Side-chain changes in a minibinder against a Psychrobacter DUF192 protein

The target, a DUF192 domain-containing protein from Psychrobacter: MTKTVLGDLNLYKANSFLSRLKGLLFTKELKTNSCILIIPCGSVHTIGMRYAIHILFLSKNNTILAIKNNLKPNRFCLGPRATYKVVELSAESEEIPLDVIGKKFSEDQL

The starting 80-residue minibinder: MDDFDDEEDRLETIRSRIGSIEDILRIALMLADDEYDEDEPFDVDIKSFYKILKAAEKDLDEEDKEVVKVFLKYLKKKLN

The two are predicted to dock like this:
């Protein structure tokens, strides 16, 4: 469990855009208490997915730069210019409140 | 194992160069879209993404062109 501004989450590091492209996607749905962290990363795609996701775009220092809720399947989303990390949650989770923009996602080293 | 892994090796190359592709796309968007705000997320469908990336290809150096060409082939398969 990782302590985050959204609560305690099971954080899974994904190594690549490639894992998603090869069909190593969530053939199993990501649980609502889990998130995927991608580093380094400035963008997200949902090509071939069957469900929507929520996204946080983070700086190198874990500052939340922007949020994209409900990115539907078969889309590409480019984050803000300063993005260095991406966090993805299943859209079965509640929408990420926009008032966390500017806060640190986690005080833990990611 | 090299022959079997050529496509995976090229896809891993795309993964490692995603930052360069993102920079190229961002420049192309700034030139093409007066309303593009680089400080906000920008989402597009796959078809629009393909068109933007294809249009930017000619301005790339040869190494980046090669990576983009593989990515464009992959996107084209998904559009069918």
């Amino acid at each position: 469990m990782t302590k985050t501004v959204l609560g305690d989450l099971n954080l899974y590091k994904a190594n690549s855009f490639l894992s998603r492209l090869k069909g190593l996607l969530f053939t199993k749905e990501l649980k609502t208490n889990s998130c995927i962290l991608i580093i380094p990363c400035g963008s997200v795609h949902t090509i071939g997915m069957r469900y929507a996701i929520h996204i946080l775009f983070l700086s190198k220092n874990n500052t939340i730069l922007a949020i994209k809720n409900n990115l539907k399947p078969n889309r590409f989303c480019l984050g803000p210019r300063a993005t260095y990390k991406v966090v993805e949650l299943s859209a079965e989770s509640e929408e990420i409140p926009l008032d966390v923009i500017g806060k640190k996602f986690s005080e833990d080293q990611l | 194992m090299d022959d079997f892994d050529d496509e995976e090796d090229r896809l891993e190359t795309i993964r490692s160069r995603i930052g360069s592709i993102e920079d190229i796309l961002r420049i192309a968007l700034m030139l093409a879209d007066d309303e593009y705000d680089e400080d906000e997320p920008f989402d597009v469908d796959i078809k629009s993404f393909y068109k933007i990336l294809k249009a930017a290809e000619k301005d790339l150096d040869e190494e980046d062109k090669e990576v983009v060409k593989v990515f464009l082939k992959y996107l084209k398969k998904k559009l069918n």

The site centers on the target's F76 to L78 strand, which pairs with a short binder strand. Around it, the target offers hydrophobic F17, L21 and I47 and positively charged K68, R75 and R81. Every structure and binding outcome here is computed, and none is measured. Each candidate is built on and compared with the current lead, initially the starting design.

Should E22R+L29W+V44L go into affinity maturation? In the binder's first helix, E22 hydrogen-bonds to target G42 and S43 and L29 grazes target L78, while strand residue V44 pairs with target F76. No; predicted binding falls sharply. No reliable complex emerges, perhaps because arginine cannot replace the acid or leucine disturbs the strand.

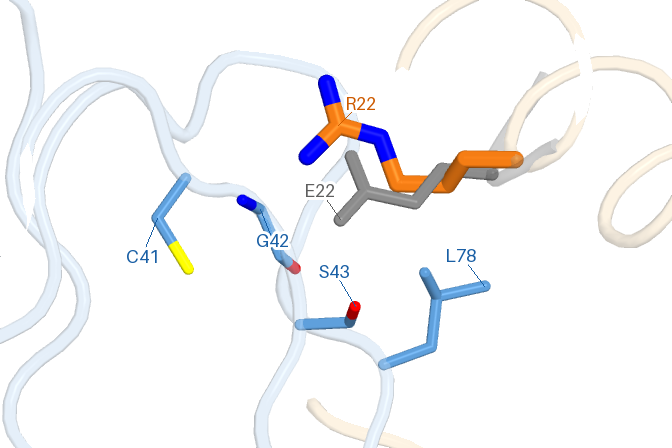
E22R near target G42, S43 and L78, with the old side chain gray, the new one orange and target residues blue. Each close-up shows one of several predicted models, with close polar atoms joined by dashes; the text goes by what most predictions agree on, which may be fewer bonds.

Does R26Q+F42W+F49N leave affinity intact? Binder R26, in the first helix, lies against target L78 and R81; F42 pairs backbones with target L78; and second-helix F49 touches target F76. No, predicted affinity drops steeply. The binder's placement becomes uncertain, and lost hydrophobic packing may contribute.

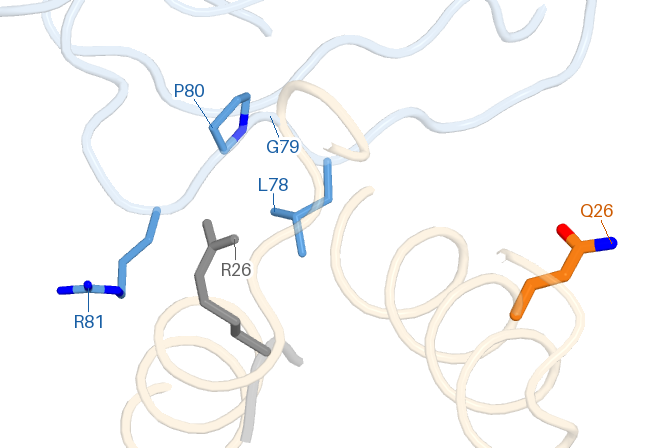
R26Q overlaid on the earlier pose, beside target L78 through R81.

What is the call on E8N+E38Y+D45L: keep, cut, or indifferent? Binder E8 has no stable contact, while in the loops E38 forms a salt bridge with target R81 and D45 brushes target N74 and R75. Cut; modelled binding is far worse. No dependable pose remains, possibly because acids are removed beside a positive surface.

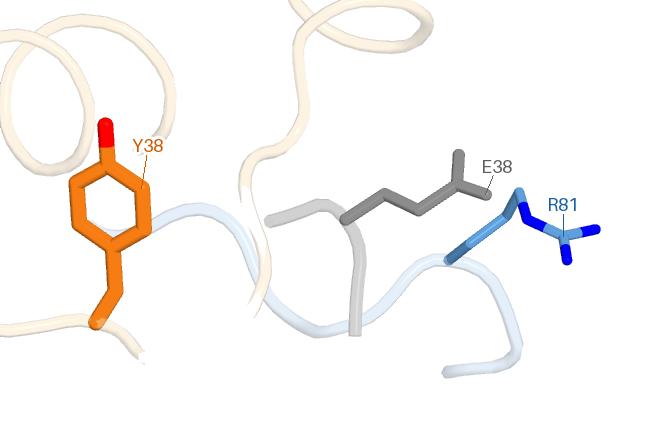
E38Y overlaid on the earlier pose, beside target R81.

Should R15T+D43E+V67I advance? Binder R15 grazes target N15, V67 has no steady partner, and strand residue D43 forms salt bridges with target K68 and R75. It is optional; predicted binding seems unaffected, and the current lead stays. Glutamate retains both bridges, which probably explains the tolerance.

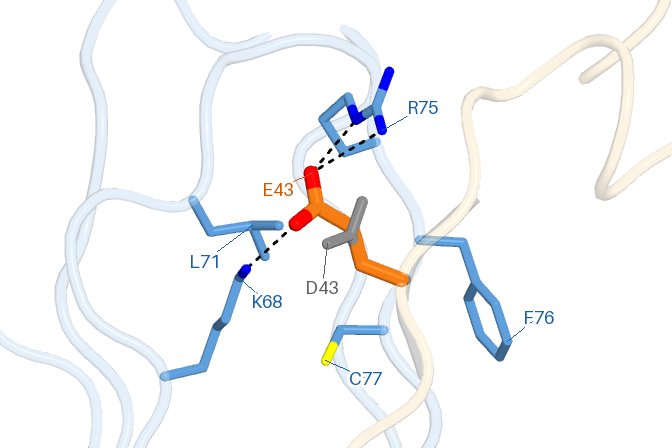
D43E among target K68, L71 and R75.

Does affinity survive D39Q+F42L+L75M? Binder loop residue D39 skims target P80, F42 pairs with target L78, and third-helix L75 skims target I47. No, computed affinity drops. The methionine now rests on target I47 and the strand pairing persists, so the contacts do not explain the loss.

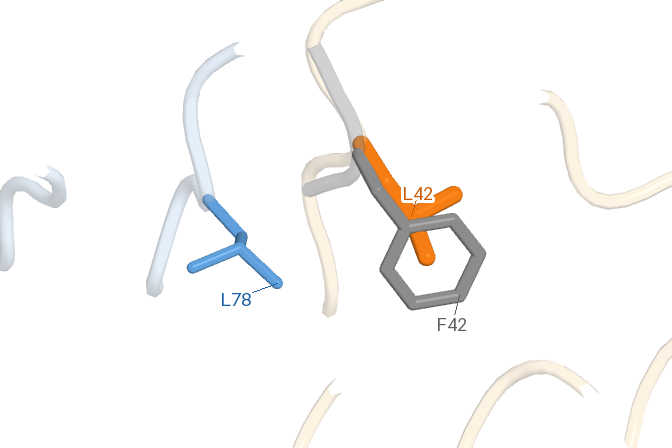
F42L beside target L78.

Keep or cut R26F+V44A+F49G? Binder R26 hydrogen-bonds to the backbone of target G79, while V44 and F49 cover target F76. Cut; predicted binding worsens greatly. There is no trustworthy complex, plausibly because alanine and glycine leave that ring uncovered, and glycine can also loosen a helix.

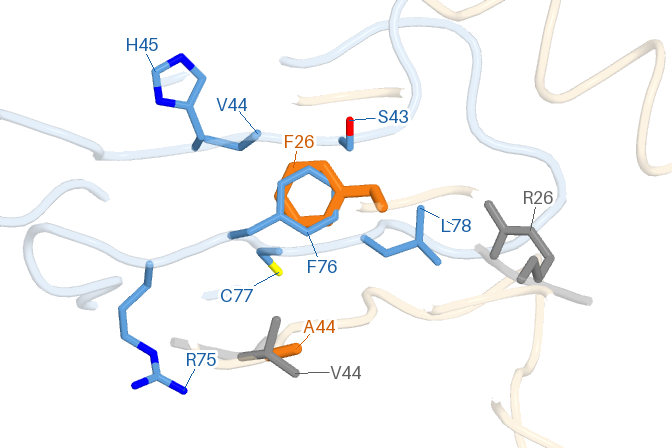
R26F+V44A overlaid on the earlier pose, near target S43, F76 and L78.

Does E8P+E22D+F42Y belong in affinity maturation? Binder E8 lacks a steady partner, E22 bonds to target G42 and S43, and F42 pairs with target L78. It is optional; modelled binding is about level, and nothing is carried forward. Aspartate loses the hydrogen bonds to the target backbone but still bonds to target S43 and gains a salt bridge with target R20, which may compensate.

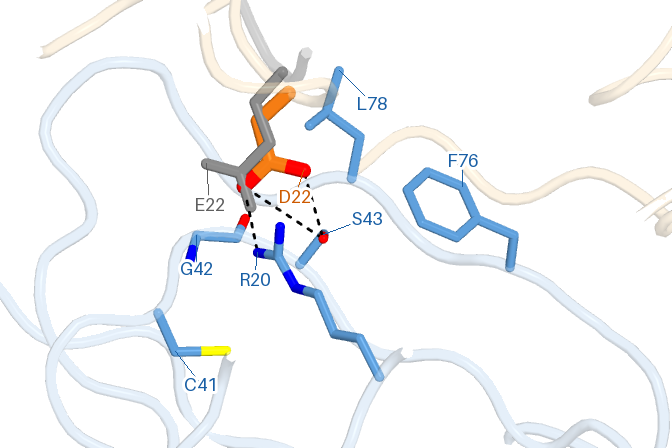
E22D near target R20, G42 and S43.

Is affinity preserved with R26Y+F42V+I46H? Binder R26 and F42 both meet target L78, and second-helix I46 sits against target I47 and N74. No, predicted affinity falls a long way. Tyrosine and histidine add hydrogen bonds to target P80 and N74, while binder D43 slips off target L71 and C77. The new bonds may not repay the cost of burying polar groups.

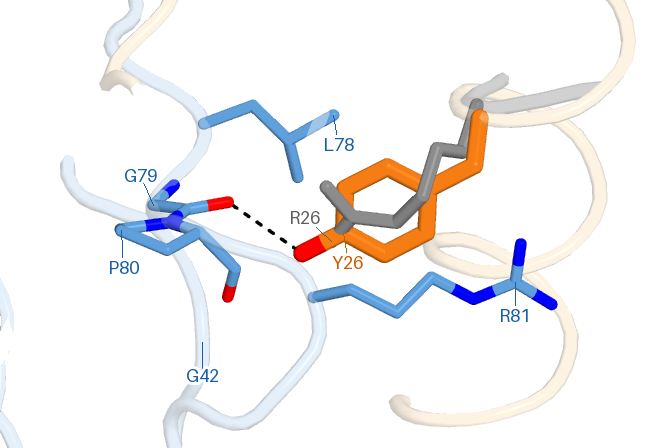
R26Y beside target L78 through R81.

What is the verdict on I46M+F49Q? These second-helix positions touch target I47 and N74, and target F76, respectively. Cut; computed binding worsens. Methionine trades target N74 for F76, and binder D43 loses some packing. Glutamine still reaches target F76, but its amide probably suits the ring less well.

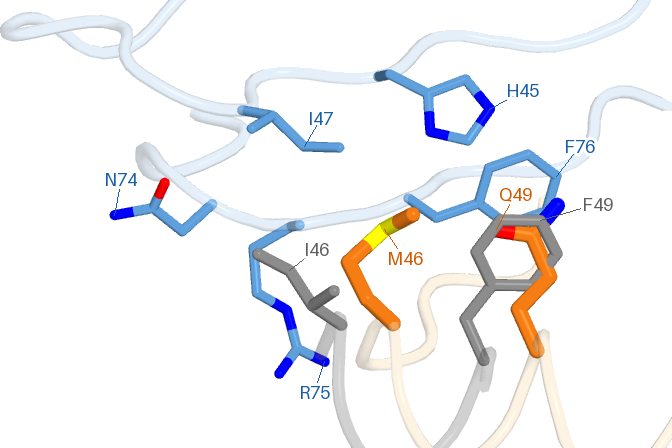
I46M+F49Q near target I47, N74 and F76.

Should E38L+F42M+F49L go forward? The original residues engage target R81, L78 and F76, in that order. It is optional; predicted binding hardly moves, so the current lead stands. The salt bridge to target R81 disappears, but the backbone bonds survive and binder L49 covers target F76, which may be enough.

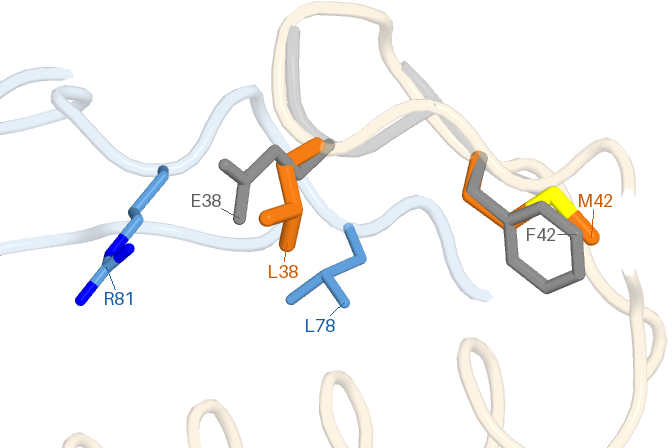
E38L+F42M beside target L78 and R81.

Does E12M+R15P+F42L leave affinity intact? In the first helix, E12 has no lasting contact and R15 brushes target N15, while F42 pairs with target L78. No, affinity is expected to drop. Proline meets target F17 and methionine grazes it, but proline may distort the helix, and F42L again appears in a weaker candidate.

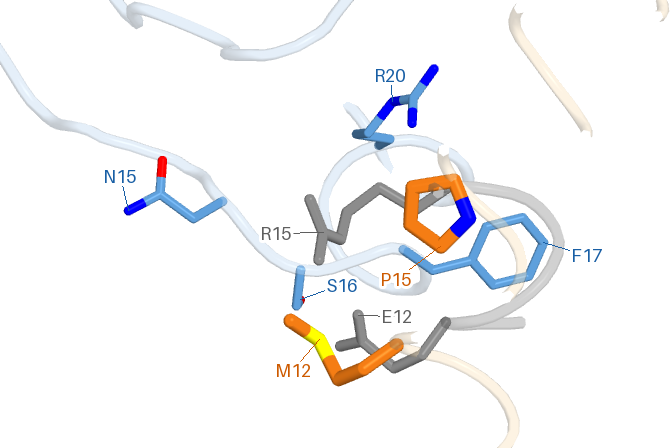
R15P+E12M near target N15, S16 and F17, with the old binder overlaid on the new pose.

Keep, cut, or indifferent on E38K+D43Y+V44I? Binder E38 and D43 form salt bridges with target R81, K68 and R75, and V44 lies on target F76. Cut; predicted binding is much poorer. No convincing arrangement appears, perhaps because the bridges are removed and lysine faces a like charge.

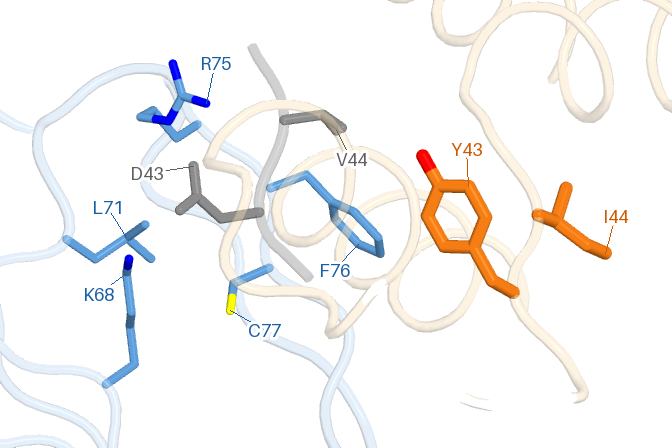
D43Y+V44I overlaid on the earlier pose, near target K68, R75 and F76.

Should D43M+I46M enter affinity maturation? Binder D43 bridges target K68 and R75, and I46 touches target I47 and N74. No; it seems to undermine modelled binding. Binder M46 gains contacts, but M43 only rests against target R75, suggesting that extra packing cannot replace the charge pairing.

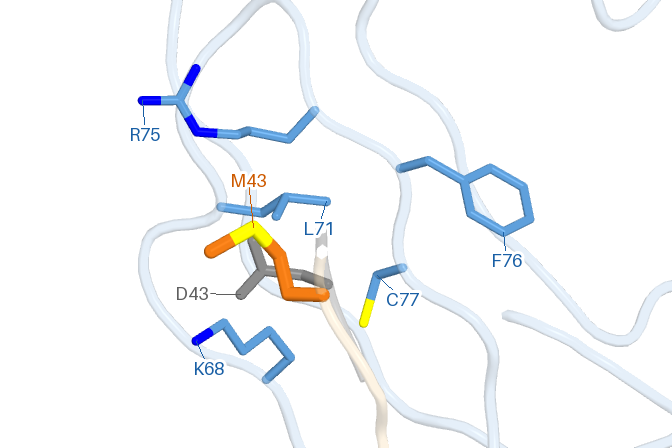
D43M among target K68, L71 and R75.

Does affinity hold with L11A+D39M+F49H? First-helix L11 has no consistent contact, D39 grazes target P80, and F49 leans on target F76. No, computed affinity plunges. The pose is unresolved, though histidine may be too polar a partner for that ring.

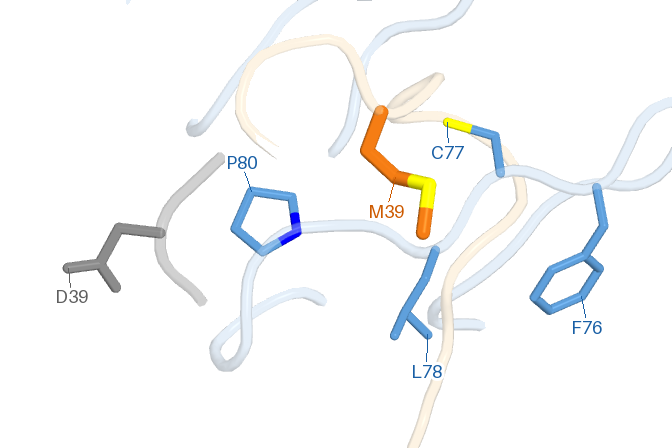
D39M overlaid on the earlier pose, near target L78 and P80.

What is the call on E12D+R26L+V44I? Binder E12 has no regular partner, R26 contacts target L78, G79 and R81, and V44 sits on target F76. Cut; predicted binding worsens severely. The binder cannot be placed reliably. Leucine lacks arginine's hydrogen-bonding group, and isoleucine may crowd the paired strands.

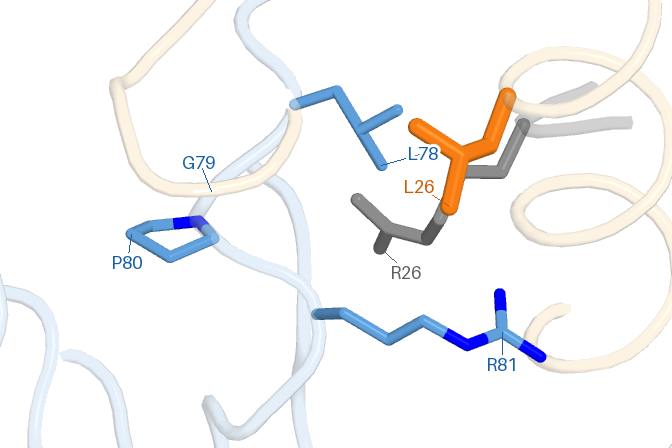
R26L beside target L78 through R81.

Should E12W+F42M be taken forward? Binder E12 makes no steady contact, and F42 pairs with target L78. No; predicted binding weakens. Tryptophan only skims target Y84 and the pairing remains, leaving no clear cause among the contacts.

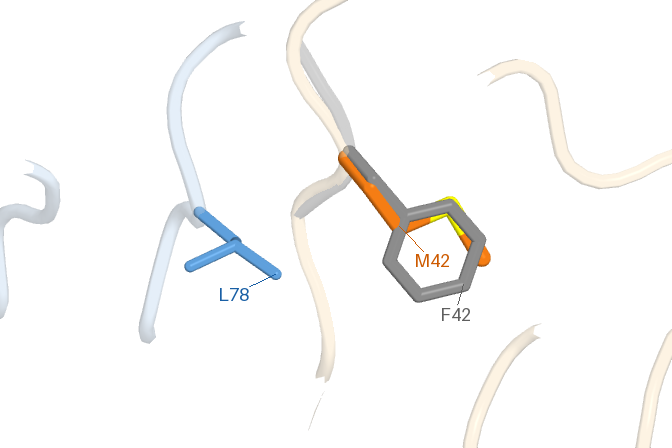
F42M beside target L78.

Is affinity unchanged by T13F+R17H+D43E? First-helix T13 and R17 have no stable target partners, and D43 bridges target K68 and R75. No, predicted affinity increases, and this candidate becomes the current lead. Glutamate keeps both bridges, binder L11 and D45 gain contact with target L21 and R75, and binder E22 loses its bond to target G42. Binder F13 and H17 make no steady contact but may shift the helix. D43E also appears in an earlier neutral candidate, so it cannot claim the credit.

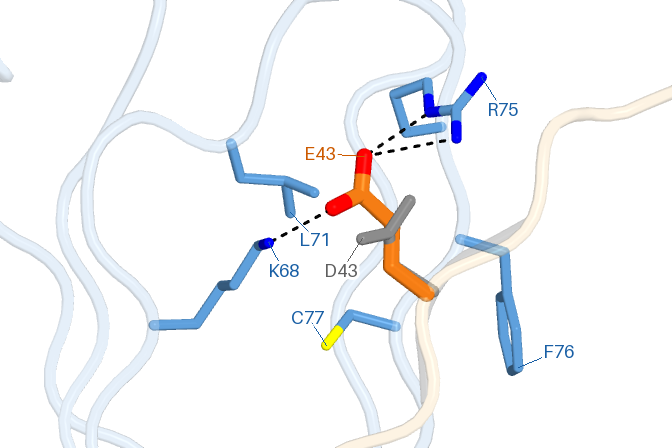
D43E among target K68, L71 and R75.

Keep, cut, or indifferent on D2I+F49L? Binder D2, in the opening loop, has no steady contact, and F49 rests on target F76. Keep; modelled binding improves, making this the current lead. Leucine still covers target F76, binder I2 finds no lasting partner, and binder D45 leaves target R75. Leucine may fit better, but the contacts do not explain the gain, and neither change is tested alone.

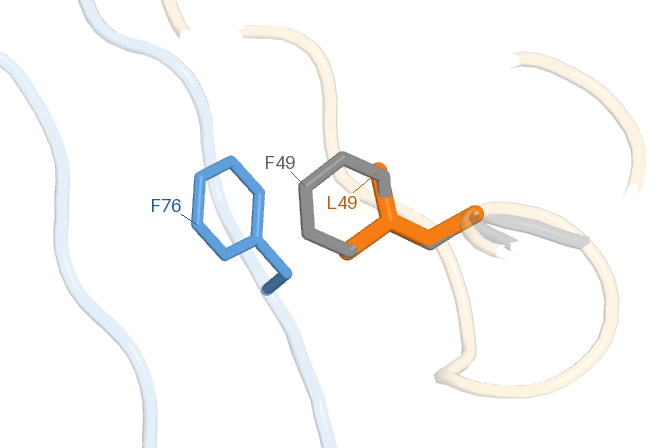
F49L beside target F76.

The best design overall carries D2I+T13F+R17H+D43E+F49L. Its interface is confidently modelled, and it is predicted to bind far better than the start.

Its sequence: MIDFDDEEDRLEFIRSHIGSIEDILRIALMLADDEYDEDEPFEVDIKSLYKILKAAEKDLDEEDKEVVKVFLKYLKKKLN

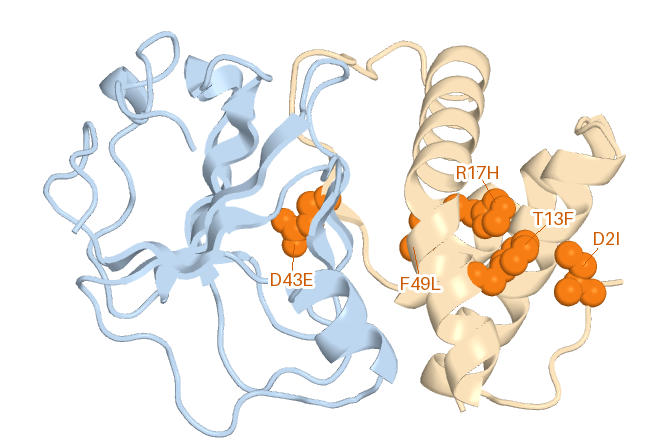
The final complex, with the target pale blue, the binder pale orange and side chains that differ from the start as orange spheres.

What does this target want from a binder? The predictions favor a strand at binder positions 42 to 44 paired with target L78 and F76, with an acid at 43 for target K68 and R75. They favor hydrophobic cover for target F76 from binder L25, V44 and leucine or phenylalanine at 49. An acid at binder 22 suits target S43, arginine at 26 suits target L78 through R81, and isoleucine at 46 suits target I47. In the final model, the binder's first helix also covers target F17, L18 and L21, with binder E8 bridging to target K22.

Because the changes come in groups, the warnings are inferences. Every candidate altering binder R26, V44 or I46 is predicted to bind worse, as is every one with an uncharged residue at 43, or glycine or a polar residue at 49. Binder position 38 tolerates leucine, but glutamate looks safer than lysine or tyrosine, and phenylalanine or tyrosine looks safest at 42.